Target, an SHS2 domain-containing protein from Chloroflexota (possibly a single domain of it): MSKRSTLTSIDVGTTKICTTTADVSDGGDVRVTGVGVTPSRGLHKGLVVNINEAKEAIRESVRKAEQASDFKVESAYVGVTGSPKPTEISLVSW

Starting binder, a nanobody of 113 residues: DVQLVESGGGLVQPGGSLRLSCAASESTISDYDMAWYRQGPGEQRELVAVILTDGTIIYADSVKGRFTISRDNAKNMVYLLMSNLRPEDTAVYYCNRLSGRPWGQGTQVTVSS

This is the structural model for those sequences.
């Protein structure tokens, strides 16, 4: 049984949303296993102006990363341009 | 259906260089975000490099400064120029759309003294 942890990050930028899945070993080595990129929607100059469009763009980015990695993403750390701190969110209900 | 054929792999000494090629047979690759992945012995497939339709390029940290991805839309080709190769770069290299399936046969790169 592997001791690897799978980490998912979502980078919500002004033009693109990038979801990355990676395996992190006990030694701290990071291996990216999948990436999904979609155009940002629902944002203007770093501000959320349409939450439903933003959520849909994020979901699409996540789905693409899942396809590349063969891994179902249930939670992720989300960073948003202009925010100093990523926030962990659960994707199970999406 | 897009068929992508990888080529250009081979045996090379540490510090050497290779250029991998990816040919698309029926689709215009300029319409897609394209990527190189690799899978080493006993390892999961990992992302190496990405070139988006708008020209944005992203590299895995392990290859930054050593590998260069490029695209030639007139020839419908994607390339991966690998420089300063190390034994840990030994893998089967795959070209695909960033999120696309299925995977091709890949091209073997072996870096060994």
């Amino acid at each position: 049984m592997s001791k690897r942890s799978t980490l998912t990050s979502i980078d919500v930028g002004t033009t693109k949303i990038c979801t990355t899945t990676a395996d992190v070993s006990d030694g701290g080595d990071v291996r990216v296993t999948g990436v999904g990129v979609t155009p940002s929607r629902g944002l203007h100059k770093g501000l959320v102006v349409n939450i439903n469009e933003a959520k849909e763009a994020i979901r699409e980015s996540v789905r693409k990363a899942e396809q590349a990695s063969d891994f179902k993403v249930e939670s992720a750390y989300v960073g948003v341009t202009g925010s100093p701190k990523p926030t962990e969110i659960s994707l199970v209900s999406w | 259906d897009v068929q992508l054929v990888e080529s250009g792999g081979g045996l090379v000494q540490p510090g050497g260089s290779l250029r991998l090629s990816c040919a698309a047979s029926e689709s215009t690759i300029s319409d897609y975000d394209m990527a190189w992945y690799r899978q080493g012995p006993g390892e999961q497939r990992e992302l190496v490099a990405v070139i988006l339709t708008d020209g944005t390029i992203i590299y895995a940290d392990s290859v930054k400064g050593r590998f260069t991805i490029s695209r030639d839309n007139a020839k419908n080709m994607v390339y991966l120029l690998m420089s300063n190769l190390r034994p840990e770069d030994t893998a089967v290299y795959y070209c695909n759309r960033l999120s696309g399936r299925p995977w091709g046969q890949g091209t073997q790169v072996t870096v060994s003294s």

The site spans two kinds of target surface. Strands supply K16, C18, T20, D23 and the stretch from R31 to V37, while a helix supplies K64, Q67, A68 and S69, followed by D70 in a loop. Nanobody residues are numbered sequentially, not by an antibody scheme.

All structures and binding effects here are computed predictions, not experimental findings. Each variant is compared with the parent, the best design so far. The first parent is the starting binder, which cannot be placed reliably on the target.

## Variant 1: position 58

Predicted affinity goes up with I to M at position 58, in CDR2. The binder now settles into a pose, with M58 just brushing target V37. Flexible methionine may suit this hydrophobic spot better than branched isoleucine, though so light a contact hardly explains the gain. This variant becomes the parent.

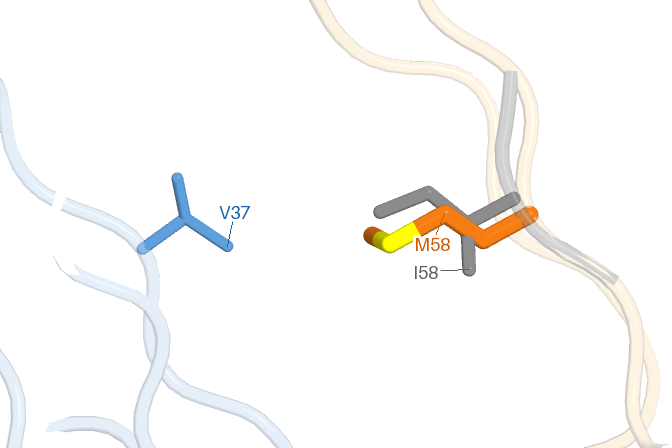
I to M at position 58 beside target V37, with the old side chain gray, the new one orange and target residues blue. The close-ups each come from a single predicted structure, whose polar contacts are dashed; a bond that most other predictions lack is treated as absent in the text.

## Variant 2: position 101

Given R to K at position 101, in CDR3, the binder is expected to bind no differently. Both side chains form a salt bridge with target D70, suggesting that either positive group serves. The parent keeps R101.

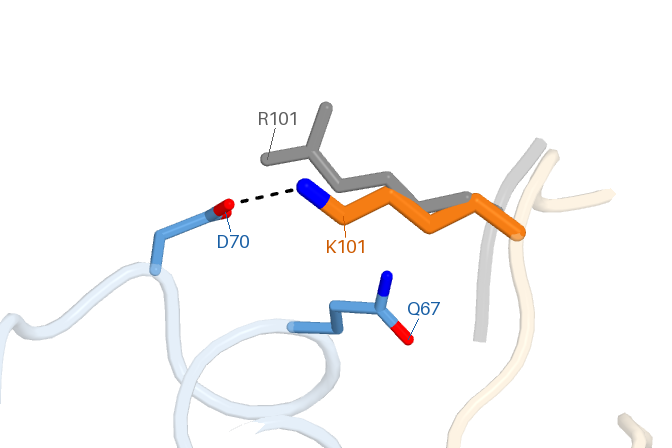
R to K at position 101, with target Q67 and D70.

## Variant 3: position 56

In a word, the prediction for T to D at position 56 is neutral. This CDR2 threonine only grazes target K16, whereas aspartate forms a salt bridge with it. The new attraction may merely repay the cost of pulling charged groups from water. T56 stays.

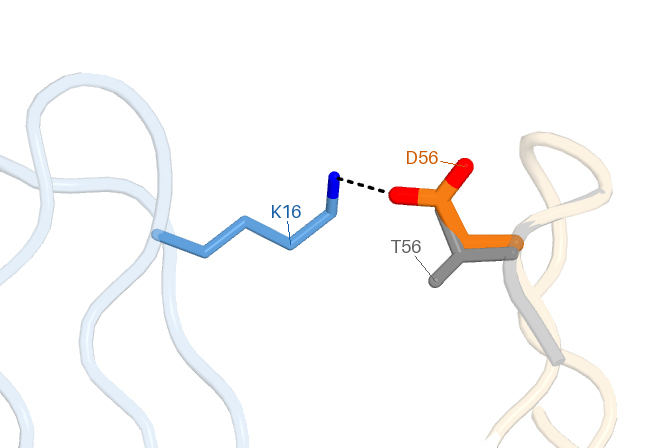
T to D at position 56, with target K16.

## Variant 4: positions 98 and 101

With L to R at position 98 and R to K at position 101, both in CDR3, predicted affinity falls sharply. In the parent, L98 rests against target V35 and R101 pairs with target D70; the variant has no reliable pose. Since K101 alone is tolerated, suspicion falls on R98, a long, positive side chain that may fit poorly near target V35 and K64. Neither swap is kept.

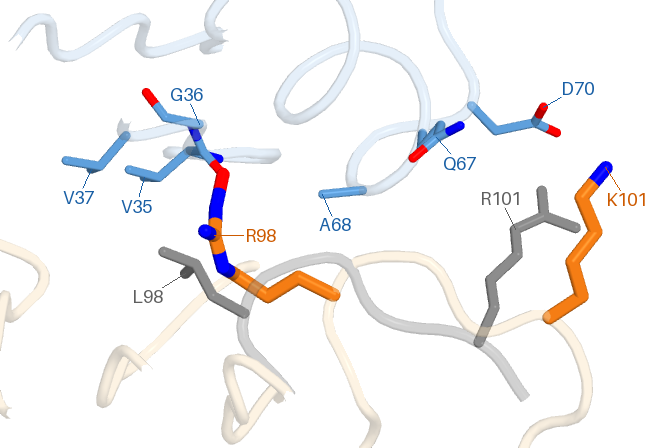
L to R at position 98 and R to K at position 101, with target V35, G36, V37, Q67, A68 and D70.

## Variant 5: positions 52 and 98

Given L to M at position 52 and L to D at position 98, the binder is expected to bind far better. In CDR2, M52 lies against target K16 and V37, as leucine does. Position 98 trades hydrophobic contact with target V35 for a salt bridge with target K64.

Elsewhere, binder framework residue Y37 now packs against target G34 and hydrogen-bonds to the backbone of target V35, while binder M58 meets target C18. The charge pair may help seat the whole binder, but the swaps arrive together, so neither can claim the gain alone. Both enter the parent.

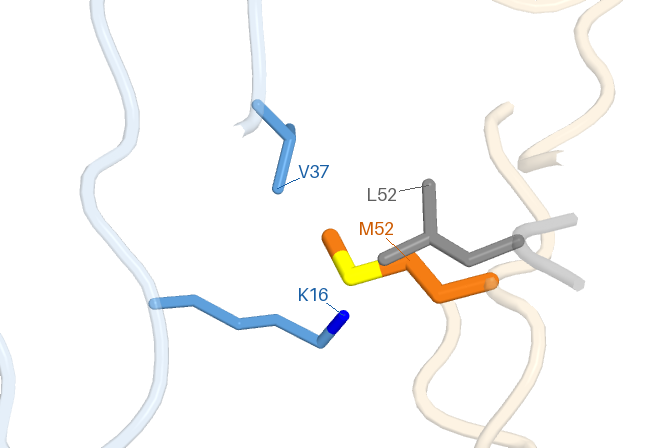
L to M at position 52, with target K16 and V37.

## Variant 6: position 33

For D to A at position 33, in CDR1, the computed verdict is neutral. Aspartate only skims target V37, and alanine makes no lasting contact. Apparently the acid contributes little, and simply removing it gains nothing. The parent is unchanged.

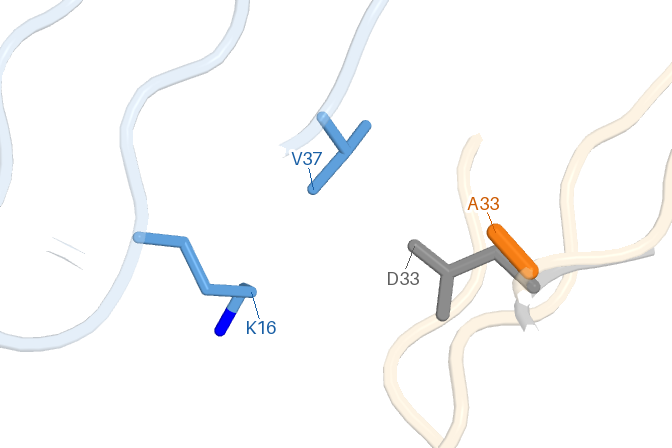
D to A at position 33, with target K16 and V37.

## Variant 7: position 33

Predicted affinity rises with D to T at position 33. Threonine packs against target V37, where aspartate makes only glancing contact. Taken with the alanine result, this suggests that the benefit comes from reaching the valine, which threonine's branched, methyl-bearing side chain suits. T33 is carried forward.

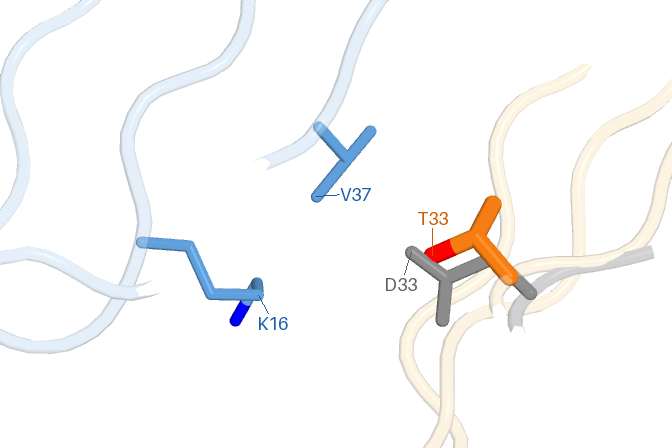
D to T at position 33, with target K16 and V37.

## Variant 8: positions 30 and 99

With S to G at position 30 and S to A at position 99, the binder is expected to bind about as well as the parent. Position 30, in CDR1, has no stable target contact either way. In CDR3, alanine loses serine's hydrogen bond to the backbone of target V35, but still packs against target K64 and bonds through its own backbone to target Q67. Neither swap is adopted.

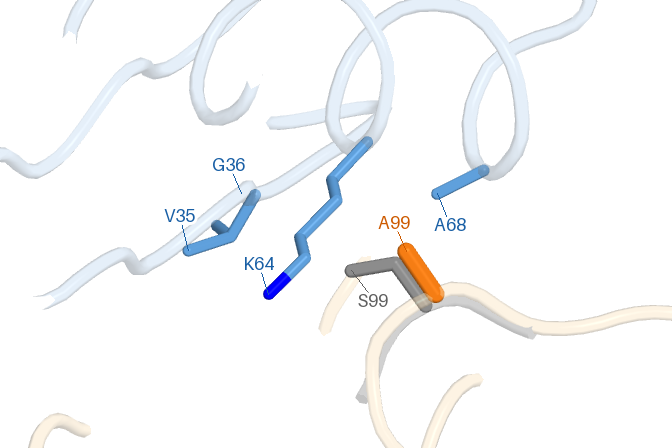
S to A at position 99, with target V35, G36, K64 and A68.

## Variant 9: position 56

On the current parent, T to D at position 56 is again predicted to be neutral. Aspartate replaces a faint touch on target K16 with both packing and a salt bridge. Binder D54 already pairs with that lysine, which may leave little for another acid to add. T56 remains.

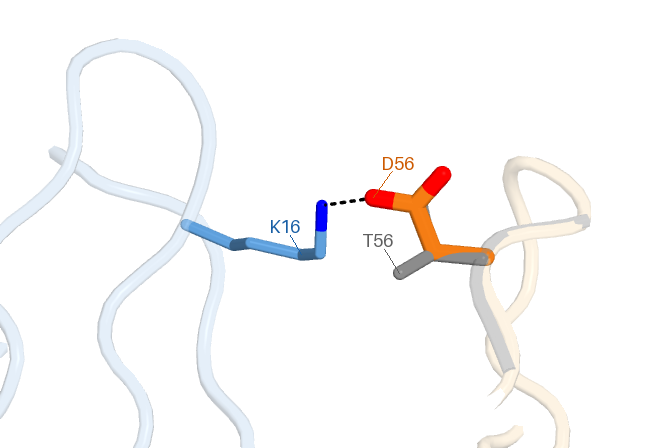
T to D at position 56, with target K16.

## Variant 10: positions 28 and 99

Predicted affinity holds level with T to N at position 28 and S to A at position 99. Neither residue at position 28, in CDR1, engages the target steadily. A99 again gives up the bond to target V35 while retaining its contacts with target K64 and Q67. The parent stands.

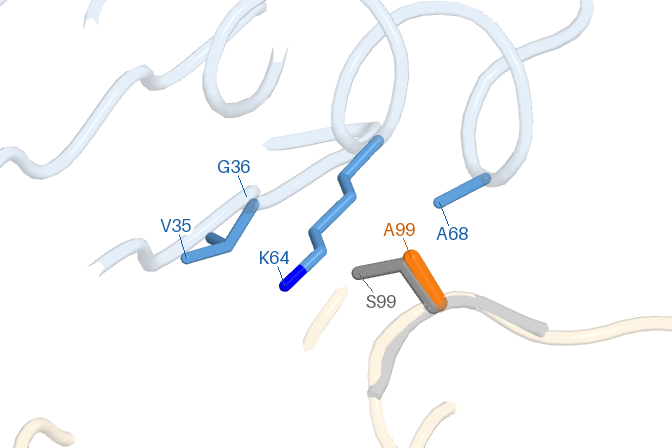
S to A at position 99, with target V35, G36, K64 and A68.

## Variant 11: position 99

Given S to A at position 99 alone, the binder is expected to bind no differently. The contacts with target K64 and Q67 persist, and the hydrogen bond to target V35 disappears. With the swap isolated, we can infer that the serine hydroxyl is dispensable. Alanine offers no advantage, however, so S99 stays.

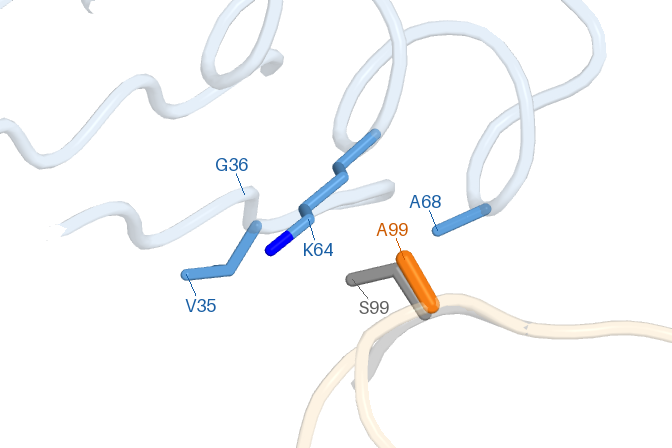
S to A at position 99, with target V35, G36, K64 and A68.

## Variant 12: positions 54 and 99

The prediction for D to N at position 54 with S to T at position 99 is, in short, much worse. In CDR2, D54 packs against target K16 and forms a salt bridge with it; uncharged asparagine scarcely reaches it. T99 loses serine's hydrogen bonds and only brushes target K64 and Q67. Binder R101 also loses its hold on target Q67 and D70.

Since alanine is tolerated at position 99, threonine's extra bulk may be displacing CDR3. The lost charge at position 54 could matter as much or more, and this variant cannot separate the two. Both swaps are dropped.

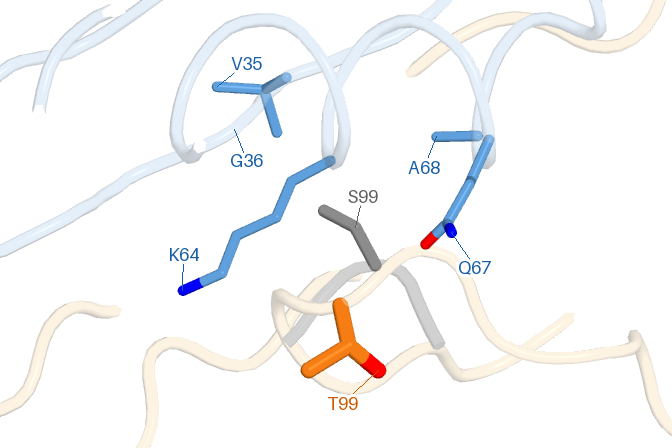
S to T at position 99, with target V35, G36, K64, Q67 and A68.

## Variant 13: positions 30 and 56

Predicted affinity stays about the same with S to G at position 30 and T to D at position 56. Position 30 still makes no steady contact. D56 again turns a slight touch on target K16 into packing and a salt bridge, and binder M58 gains contact with target V35. More contacts need not mean a better design, and the parent is retained.

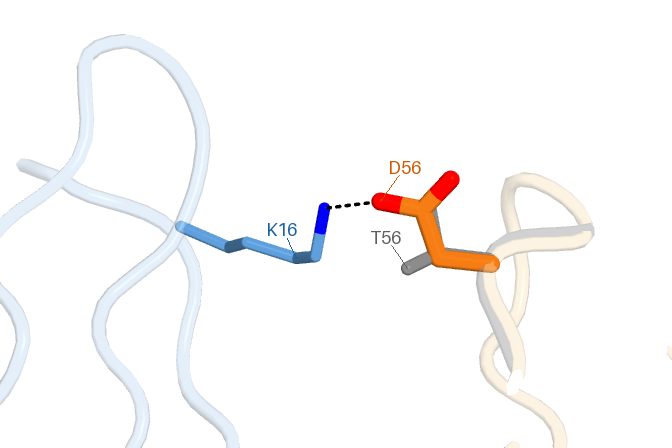
T to D at position 56, with target K16.

## Variant 14: position 98

Given D to Y at position 98, the binder is expected to bind far worse. Aspartate packs against target K64 and pairs with its charge, whereas the tyrosine variant has no dependable pose. The swap removes the charge and adds a large ring, and either could be responsible. Together with the leucine and arginine results, this suggests that a compact acid suits the position. D98 stays.

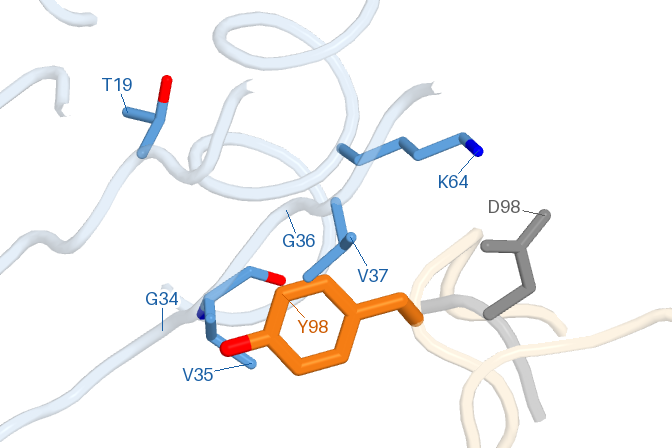
D to Y at position 98, with the variant laid onto the parent's pose, among target T19, G34, V35, G36, V37 and K64.

## Variant 15: positions 50 and 58

For V to L at position 50 and M to L at position 58, both in CDR2, the computed verdict is neutral. The longer L50 packs against target V35, which valine only grazes, but binder L47 loses its contact with that same residue. M58 lightly touches target C18 and T20, and L58 only C18. One hydrophobic contact may simply be replacing another. Neither swap is kept.

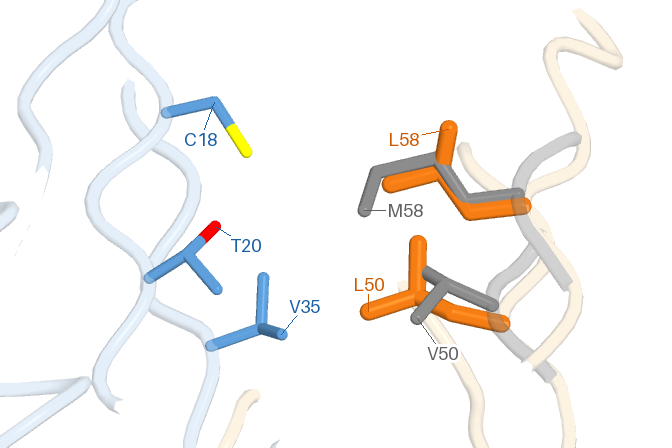
V to L at position 50 and M to L at position 58, with target C18, T20 and V35.

## Variant 16: position 28

Predicted affinity is essentially unchanged by T to N at position 28. Neither side chain makes a sustained target contact, so this part of CDR1 appears to lie outside the interface. The parent keeps T28.

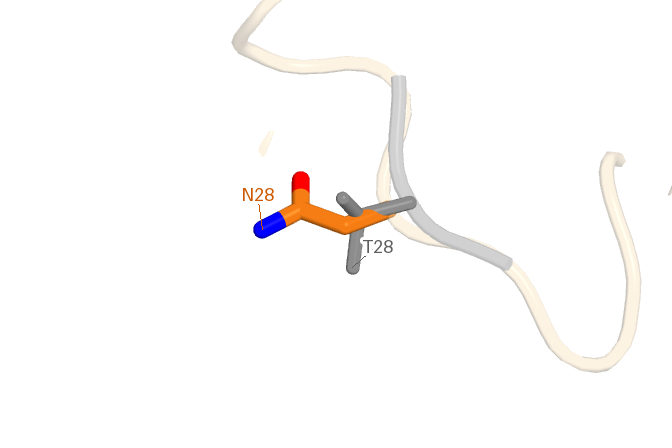
T to N at position 28, with no target residue close enough to be drawn.

## The resulting design

The best design overall is variant 7, which carries T33, M52, M58 and D98. It is predicted to bind far better than the starting binder, with moderate confidence in the modelled interface.

Its sequence: DVQLVESGGGLVQPGGSLRLSCAASESTISDYTMAWYRQGPGEQRELVAVIMTDGTIMYADSVKGRFTISRDNAKNMVYLLMSNLRPEDTAVYYCNRDSGRPWGQGTQVTVSS

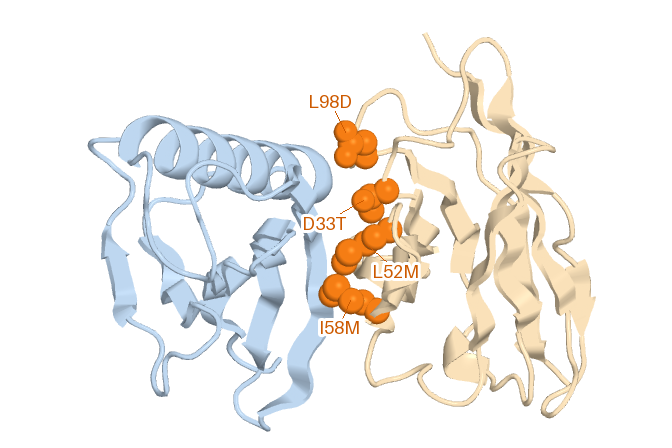
The whole final complex, with the target pale blue, the binder pale orange and side chains that differ from the start as orange spheres.

## What this target wants

Along the target's strands, the predictions favor uncharged side chains that pack: binder T33 and M52 against target V37, and binder Y37 and L47 along target V32, G34 and V35, with hydrogen bonds to the strand's backbone. The framework contributes further, with binder E46 against target R31 and binder W103 against target A68 on the helix, though these framework positions are untested by swaps. Methionine is preferred to isoleucine at binder position 58, despite its light contact.

Around this packing, the predictions favor complementary charges. Binder D98 pairs with target K64, binder D54 with target K16, and binder R45 and R101 with target D70; lysine also serves at position 101. Binder position 99 appears to need a small residue, serine or alanine.

The predictions argue against arginine or tyrosine at position 98, and against combining N54 with T99. They show little to gain from an extra acid at position 56, or from the swaps tried at positions 28 and 30, away from the interface.